# Editing a minibinder against an ArnR1-like winged helix protein

The target is an ArnR1-like winged helix-turn-helix domain-containing protein from Methanocella, and the sequence used here may be just one domain of it.

Target: MEKKEFEILKTLSYAGAMDVLFTVTRGKTKFTDIMFETKLNPGILNRLLKALMASDILEKDPDGYHLSNKGARIVSYTLDILALEGEKESHKDIKEILSAKTGQKVKA

The binding site is helical and draws on two stretches of the target. One includes Phe6, Leu9, Lys10, Leu12, Ser13 and Met18, and the other Tyr77, Thr78, Ile81, Leu82, Leu84 and Glu85. The binder is a helical protein of 77 residues.

Starting design: SRARLVARLASPLVALTLVFLHQAVLRMTGKSPDEVSDEELRRVIRENRLVRRLNERAEREGVTEDQMIELFRIVFQ

Backbone model:
């Protein structure tokens, strides 16, 4: 059990992992789109996507890769943490996307 | 104990502090977790603003810098 949690953290700390999650959040869901946006080698990207799905951070459907509910929470926590450094504006687009996805419009 | 310390990973703040610490170690030292010394880890924590602020917040949750370094070893080594 503890090894599985360590694998999640190892996966998240791998070069490009956060970039993949941000890319998917922005609506780039196809393998080739993610590859071009992140500049990751296809073999590396494939292993990373598999690891993210095994951890239930990403899901796959016919349209491509998407954040699970768990993945959306991880990205949201990451953005909150980045805001502590005043990096808020550099990821504002992702924050707006996540708010719309989870907000379901209680009427603004 | 080690089991009680590892239970701290349930905190998203603690978990993400470790992720950002690992990334900061690679950027600032070029070393893997196996290669970096505790002294270098303490330097990274103090000199990287994001990691330092996250570690300060973790201390408010009761996780000391020494415990954060121990968690780094447990998780990434």
């Amino acid at each position: 059990m503890e090894k599985k949690e360590f694998e999640i953290l190892k996966t998240l700390s791998y070069a490009g992992a956060m970039d993949v999650l941000f890319t998917v959040t922005r609506g780039k869901t196809k393998f080739t789109d993610i590859m071009f946006e992140t500049k990751l080698n296809p073999g590396i990207l494939n292993r990373l996507l598999k690891a993210l799905m095994a951890s239930d951070i990403l899901e796959k459907d016919p349209d491509g890769y998407h954040l699970s509910n768990k993945g959306a929470r991880i990205v949201s926590y990451t953005l909150d943490i980045l805001a502590l450094e005043g990096e808020k504006e550099s990821h504002k687009d992702i924050k707006e996307i996540l708010s719309a996805k989870t907000g379901q419009k209680v009427k603004a | 104990s080690r089991a009680r310390l590892v239970a701290r990973l349930a905190s998203p703040l603690v978990a993400l502090t470790l992720v950002f610490l690992h990334q900061a170690v690679l950027r600032m030292t070029g070393k893997s977790p196996d290669e970096v010394s505790d002294e270098e880890l303490r330097r990274v924590i103090r000199e990287n603003r994001l990691v330092r602020r996250l570690n300060e917040r973790a201390e408010r949750e009761g996780v000391t810098e020494d415990q954060m370094i121990e968690l780094f070893r447990i998780v990434f080594q």

All structures and binding outcomes here come from a model, not from experiment. Each round edits the best design so far and is judged against it.

## Round 1: F76R

Binder Phe76, in helix 5, lies against target Leu9, Lys10 and Ser13. With arginine there, predicted affinity is far lower, and the model cannot place the binder reliably. A positive charge probably suits neither the greasy leucine nor the like-charged lysine.

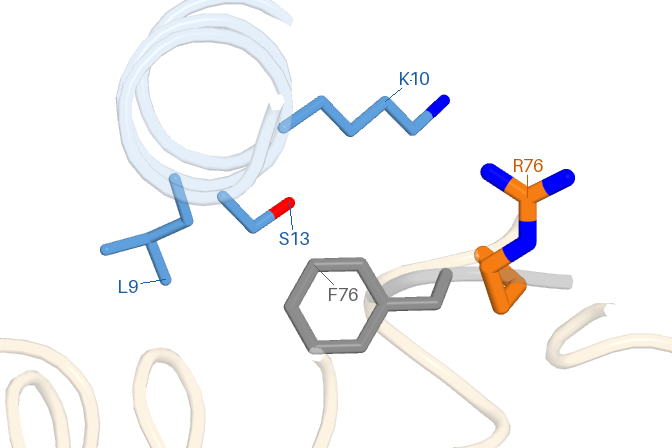
F76R overlaid on the earlier design's pose near Leu9, Lys10 and Ser13, with the old side chain gray, the new one orange and target residues blue. Dashes in these pictures mark polar contacts in a single prediction; some don't hold up in repeat predictions, and the text doesn't count them.

## Round 2: P12T and F20I

In binder helix 2, Pro12 touches target Tyr77, while Phe20 covers target Thr78, Ile81 and Leu82. The double variant is expected to be a much weaker binder, with no dependable docking. Losing either ring could spoil the fit, but the effects cannot be separated.

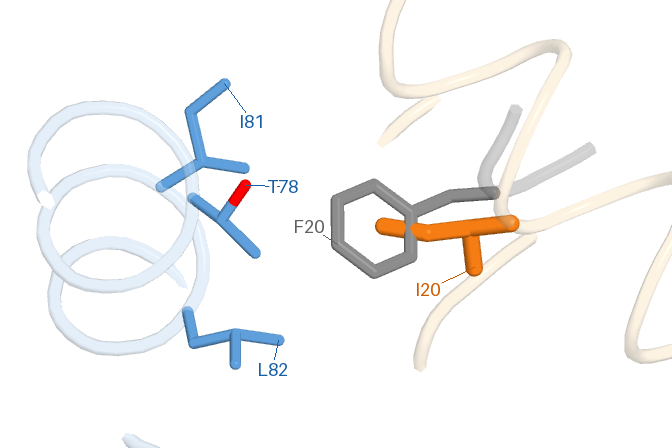
F20I with target Thr78, Ile81 and Leu82.

## Round 3: L9F

The binder's Leu9, in helix 1, meets Phe6 and the target's own Leu9. Phenylalanine makes the design far less likely to bind, by the model, and leaves its placement uncertain. The ring may be too bulky here.

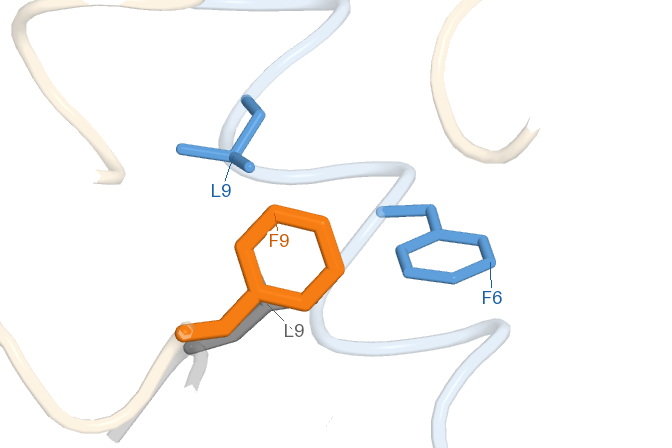
L9F with target Phe6 and Leu9.

## Round 4: L50I

Binder Leu50, in helix 4, contacts target Ile81 and Glu85, with a backbone hydrogen bond to the latter. Predicted affinity is lower with isoleucine, which only grazes target Leu82 and Glu87. The two side chains are isomers, so shape seems to matter.

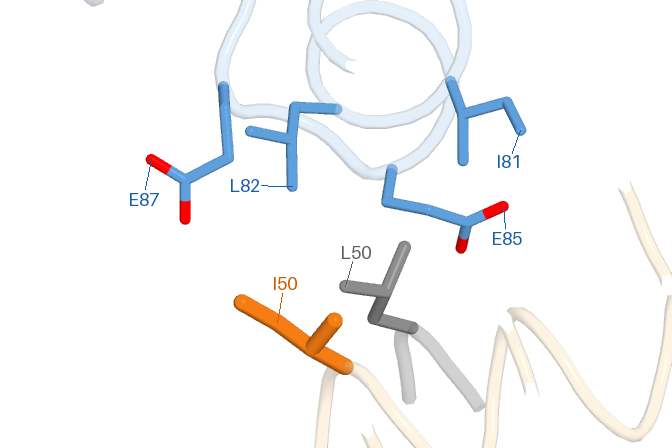
L50I with target Ile81, Leu82, Glu85 and Glu87.

## Round 5: V75E

Binder Val75, in helix 5, rests on target Phe6 and Leu9. The glutamate variant has much lower predicted affinity and no convincing bound arrangement. Burying a charge against these nonpolar residues is probably costly.

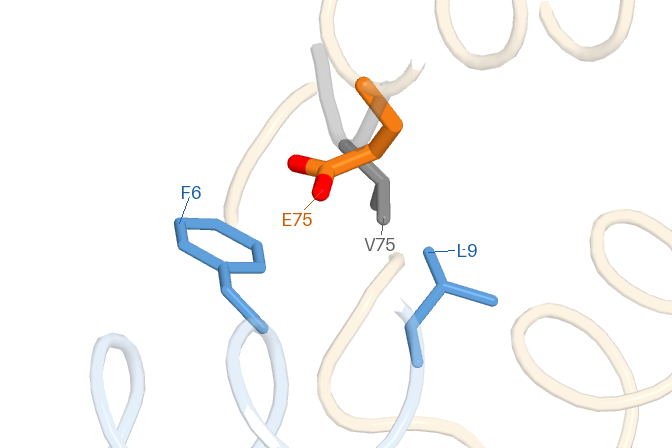
V75E with target Phe6 and Leu9.

## Round 6: I74V

Next door, binder Ile74 touches target Phe6. Trimming it to valine leaves predicted affinity about the same. Valine still reaches Phe6, so the extra carbon appears dispensable, but the edit is not kept.

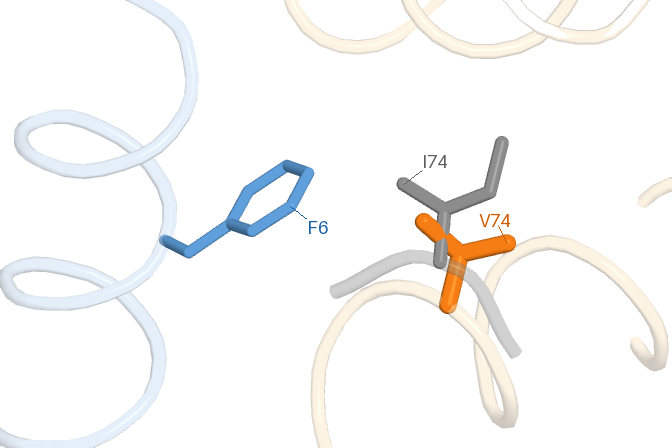
I74V with target Phe6.

## Round 7: L50P

Binder Leu50, beside target Ile81 and Glu85, now becomes proline. The model rates binding far less likely and finds no trustworthy pose. Proline has less reach and no backbone NH, so it may both weaken the contact and disturb the helix.

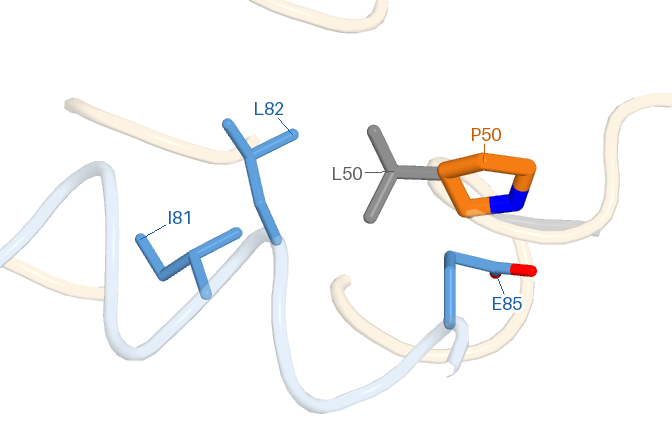
L50P overlaid on the earlier design's pose, near target Ile81, Leu82 and Glu85.

## Round 8: A58V

Binder Ala58, in helix 4, has no lasting contact with the target. With valine, predicted affinity is higher, and A58V is carried forward. Valine also stays off the target, but binder Arg53 gains a salt bridge to target Glu85. The larger side chain may act indirectly, by adjusting how the helix sits.

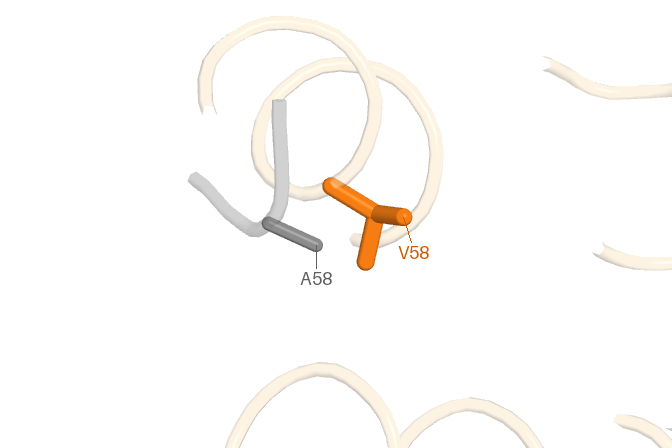
A58V, with no target residue near enough to draw.

## Round 9: L16Q and R53D

Binder Leu16, in helix 2, sits against target Tyr77 and Ile81, and binder Arg53 pairs with target Glu85. Together these edits give a much weaker expected binder that the model cannot dock with confidence. Either could be responsible: glutamine brings a polar group to a nonpolar patch, and aspartate may repel Glu85.

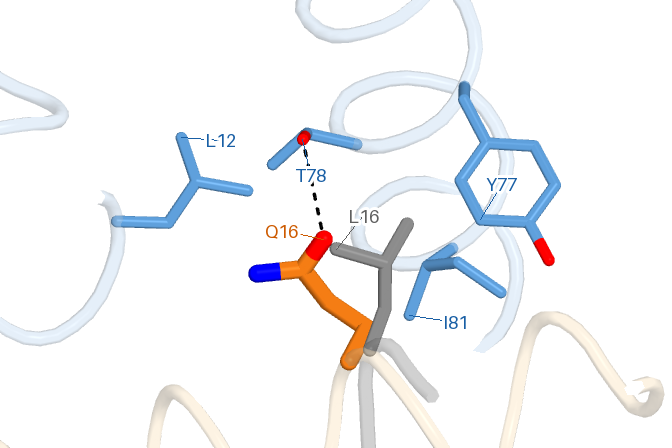
L16Q with target Leu12, Tyr77, Thr78 and Ile81.

## Round 10: L26N and R73Y

Neither binder Leu26, in helix 2, nor Arg73, in helix 5, touches the target consistently. The variant is more likely to bind, by the model, so both edits stay. The new residues make no stable contact either, and binder Phe76 loses target Ser13. The contacts do not explain the gain, and neither edit can be credited alone.

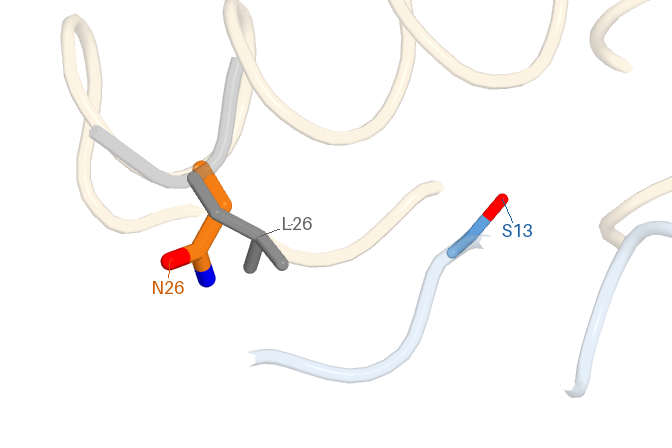
L26N with target Ser13.

## Round 11: N26R

Binder Asn26, which has no regular target partner, becomes arginine. Predicted affinity hardly moves, and asparagine stays. Arginine hydrogen bonds to the backbone of target Ser13, while binder Arg53 loses its salt bridge to Glu85. The two changes may offset each other.

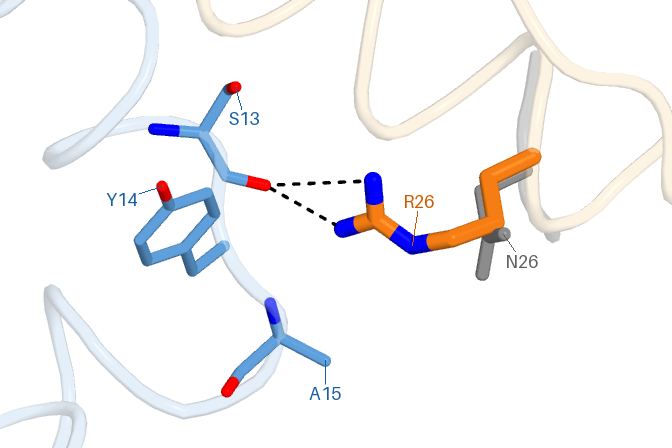
N26R with target Ser13, Tyr14 and Ala15.

## Round 12: L16V and L54H

Binder Leu16 now spans target Tyr77, Thr78 and Ile81, and binder Leu54, in helix 4, meets Ile81 and Glu85. Changing both sends predicted affinity far lower and leaves the pose unresolved. Valine is shorter and histidine more polar, so either might loosen the cover over Ile81.

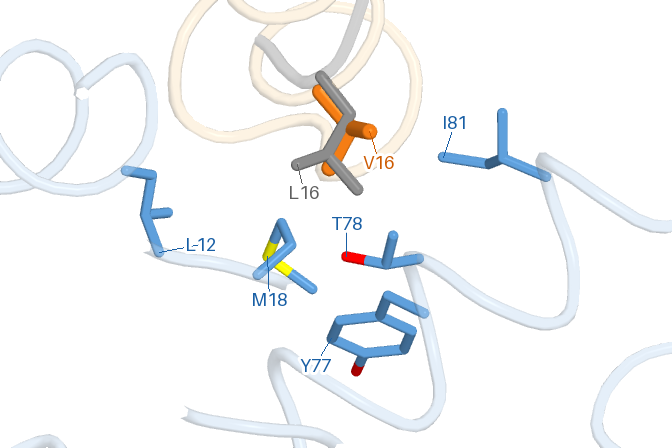
L16V with target Leu12, Met18, Tyr77, Thr78 and Ile81.

## Round 13: L50P

Proline is tried again on the updated design, where binder Leu50 touches target Leu82 and Glu85. The variant is expected to be a weaker binder. Pro50 keeps only Glu85, and although binder Val19 gains target Ser13, binder Arg53, Leu54 and Arg57 all lose interactions with Glu85. The disturbance seems to spread along helix 4.

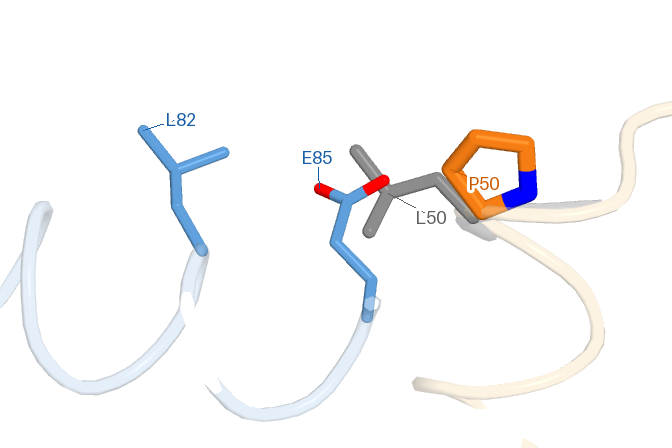
L50P with target Leu82 and Glu85.

## Round 14: L50A

Alanine takes the place of the same binder leucine, next to target Leu82 and Glu85. Predicted affinity is much lower. Ala50 touches only Glu85, and the same helix 4 interactions vanish, though binder Phe20 gains target Ile81. Alanine suits helices, so leucine's size and shape probably matter in their own right.

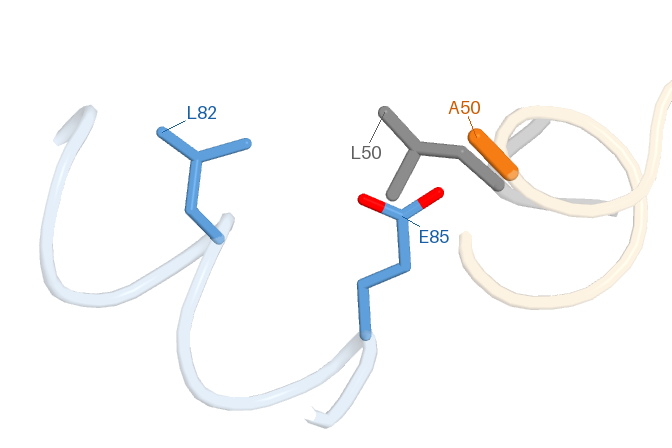
L50A with target Leu82 and Glu85.

## Round 15: A15I

Binder Ala15, in helix 2, faces target Leu9. By the model, the isoleucine variant is much less likely to bind, and no reliable complex emerges. There may be room for little more than a methyl group.

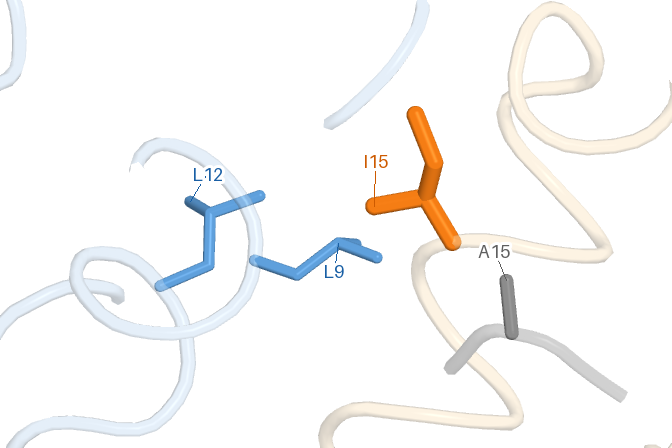
A15I with target Leu9 and Leu12.

## Round 16: H22Y

Binder His22, in helix 2, leans on target Ser13 and hydrogen bonds to it. Tyrosine gives similar predicted affinity and is not adopted. It keeps the contact without the hydrogen bond, suggesting that bond is not essential. Meanwhile, target Leu9 trades binder Phe76 for binder Leu9.

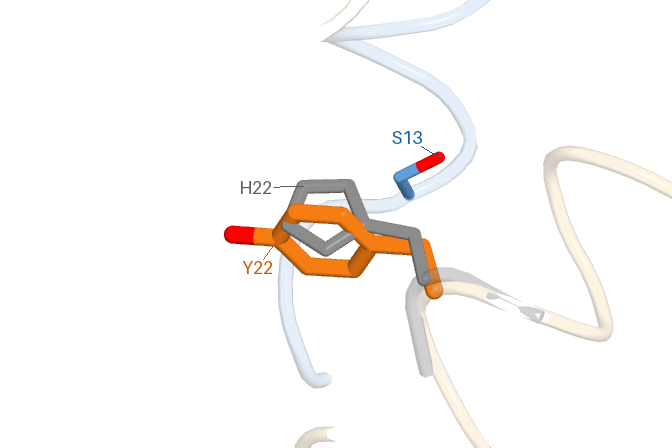
H22Y with target Ser13.

## Round 17: L54H

This time binder Leu54, against target Ile81 and Glu85, changes alone. The result is expected to be a far weaker binder. Histidine keeps both contacts and hydrogen bonds to Ile81's backbone. Binder Val19 and Phe20 gain target Ser13 and Ile81, respectively, while Arg53 loses its salt bridge. A polar ring is probably a poor substitute for leucine beside Ile81.

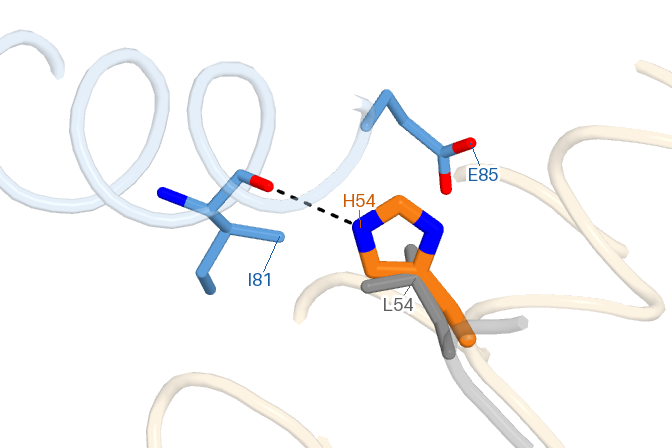
L54H with target Ile81 and Glu85.

## Round 18: F72Y

Binder Phe72, in helix 5, has no persistent target contact. Adding a hydroxyl raises predicted affinity, and F72Y joins the best design so far. Tyrosine also stays clear of the target. Binder Val19 gains target Ser13, but it did so in weaker variants too, so the cause remains unclear.

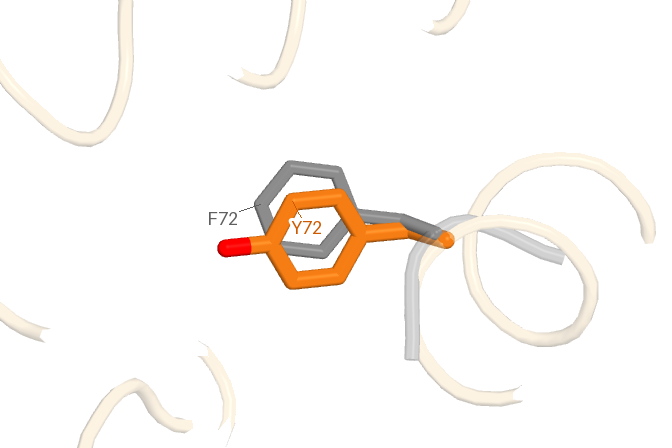
F72Y, with no target residue close enough to show.

## Round 19: L54K

Binder Leu54, now touching only target Ile81, becomes lysine. Predicted affinity is lower. Lysine keeps that contact and hydrogen bonds to Ile81's backbone, while binder Leu50 loses target Glu85. As with histidine, the new bond apparently cannot make up for losing a nonpolar side chain.

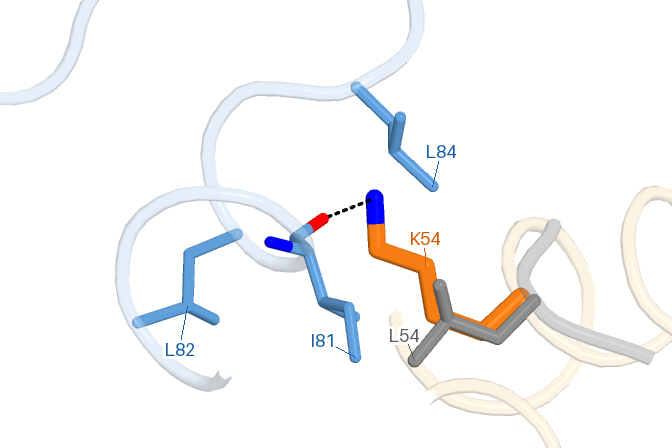
L54K with target Ile81, Leu82 and Leu84.

## The final design

The best design overall comes from round 18 and carries L26N, A58V, F72Y and R73Y. Its predicted affinity is far higher than the starting design's, and the model is confident in its interface. None of these residues steadily touches the target, so any benefit is presumably indirect.

Final design: SRARLVARLASPLVALTLVFLHQAVNRMTGKSPDEVSDEELRRVIRENRLVRRLNERVEREGVTEDQMIELYYIVFQ

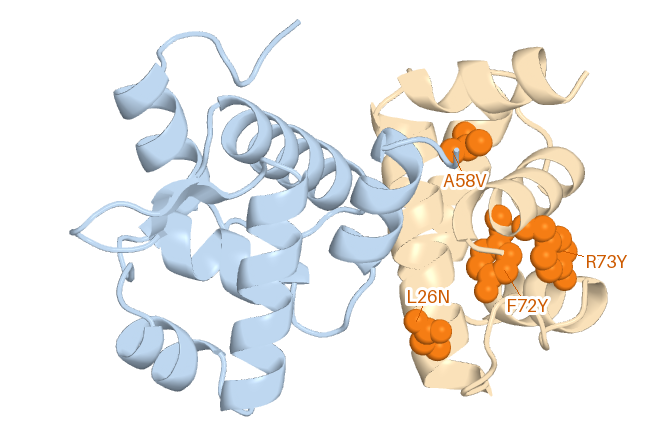
The final complex, with the target pale blue, the binder pale orange and side chains that differ from the start as orange spheres.

## What this target wants

The predictions favor well-fitted nonpolar side chains over two patches. Around target Phe6 and Leu9, that means leucine at binder position 9, a small alanine at 15, valine at 75 and phenylalanine at 76, with isoleucine or valine at 74. Binder Val6 and Val19 also make contact here but are untested.

Across target Tyr77, Ile81, Leu82 and Glu85, the model prefers leucine at binder positions 50 and 54 to every replacement tried. Binder Pro12, Leu16 and Phe20 look worth keeping too, though they were only changed in paired edits. At the polar rim near target Ser13, binder position 22 accepts histidine or tyrosine, and 26 asparagine or arginine.

The predictions argue against charge at binder positions 54, 75 and 76, extra bulk at 9 and 15, and shortening or reshaping Leu50. An added hydrogen bond is no guarantee of higher predicted affinity. They favor preserving the nonpolar contacts and exploring the positions just outside them.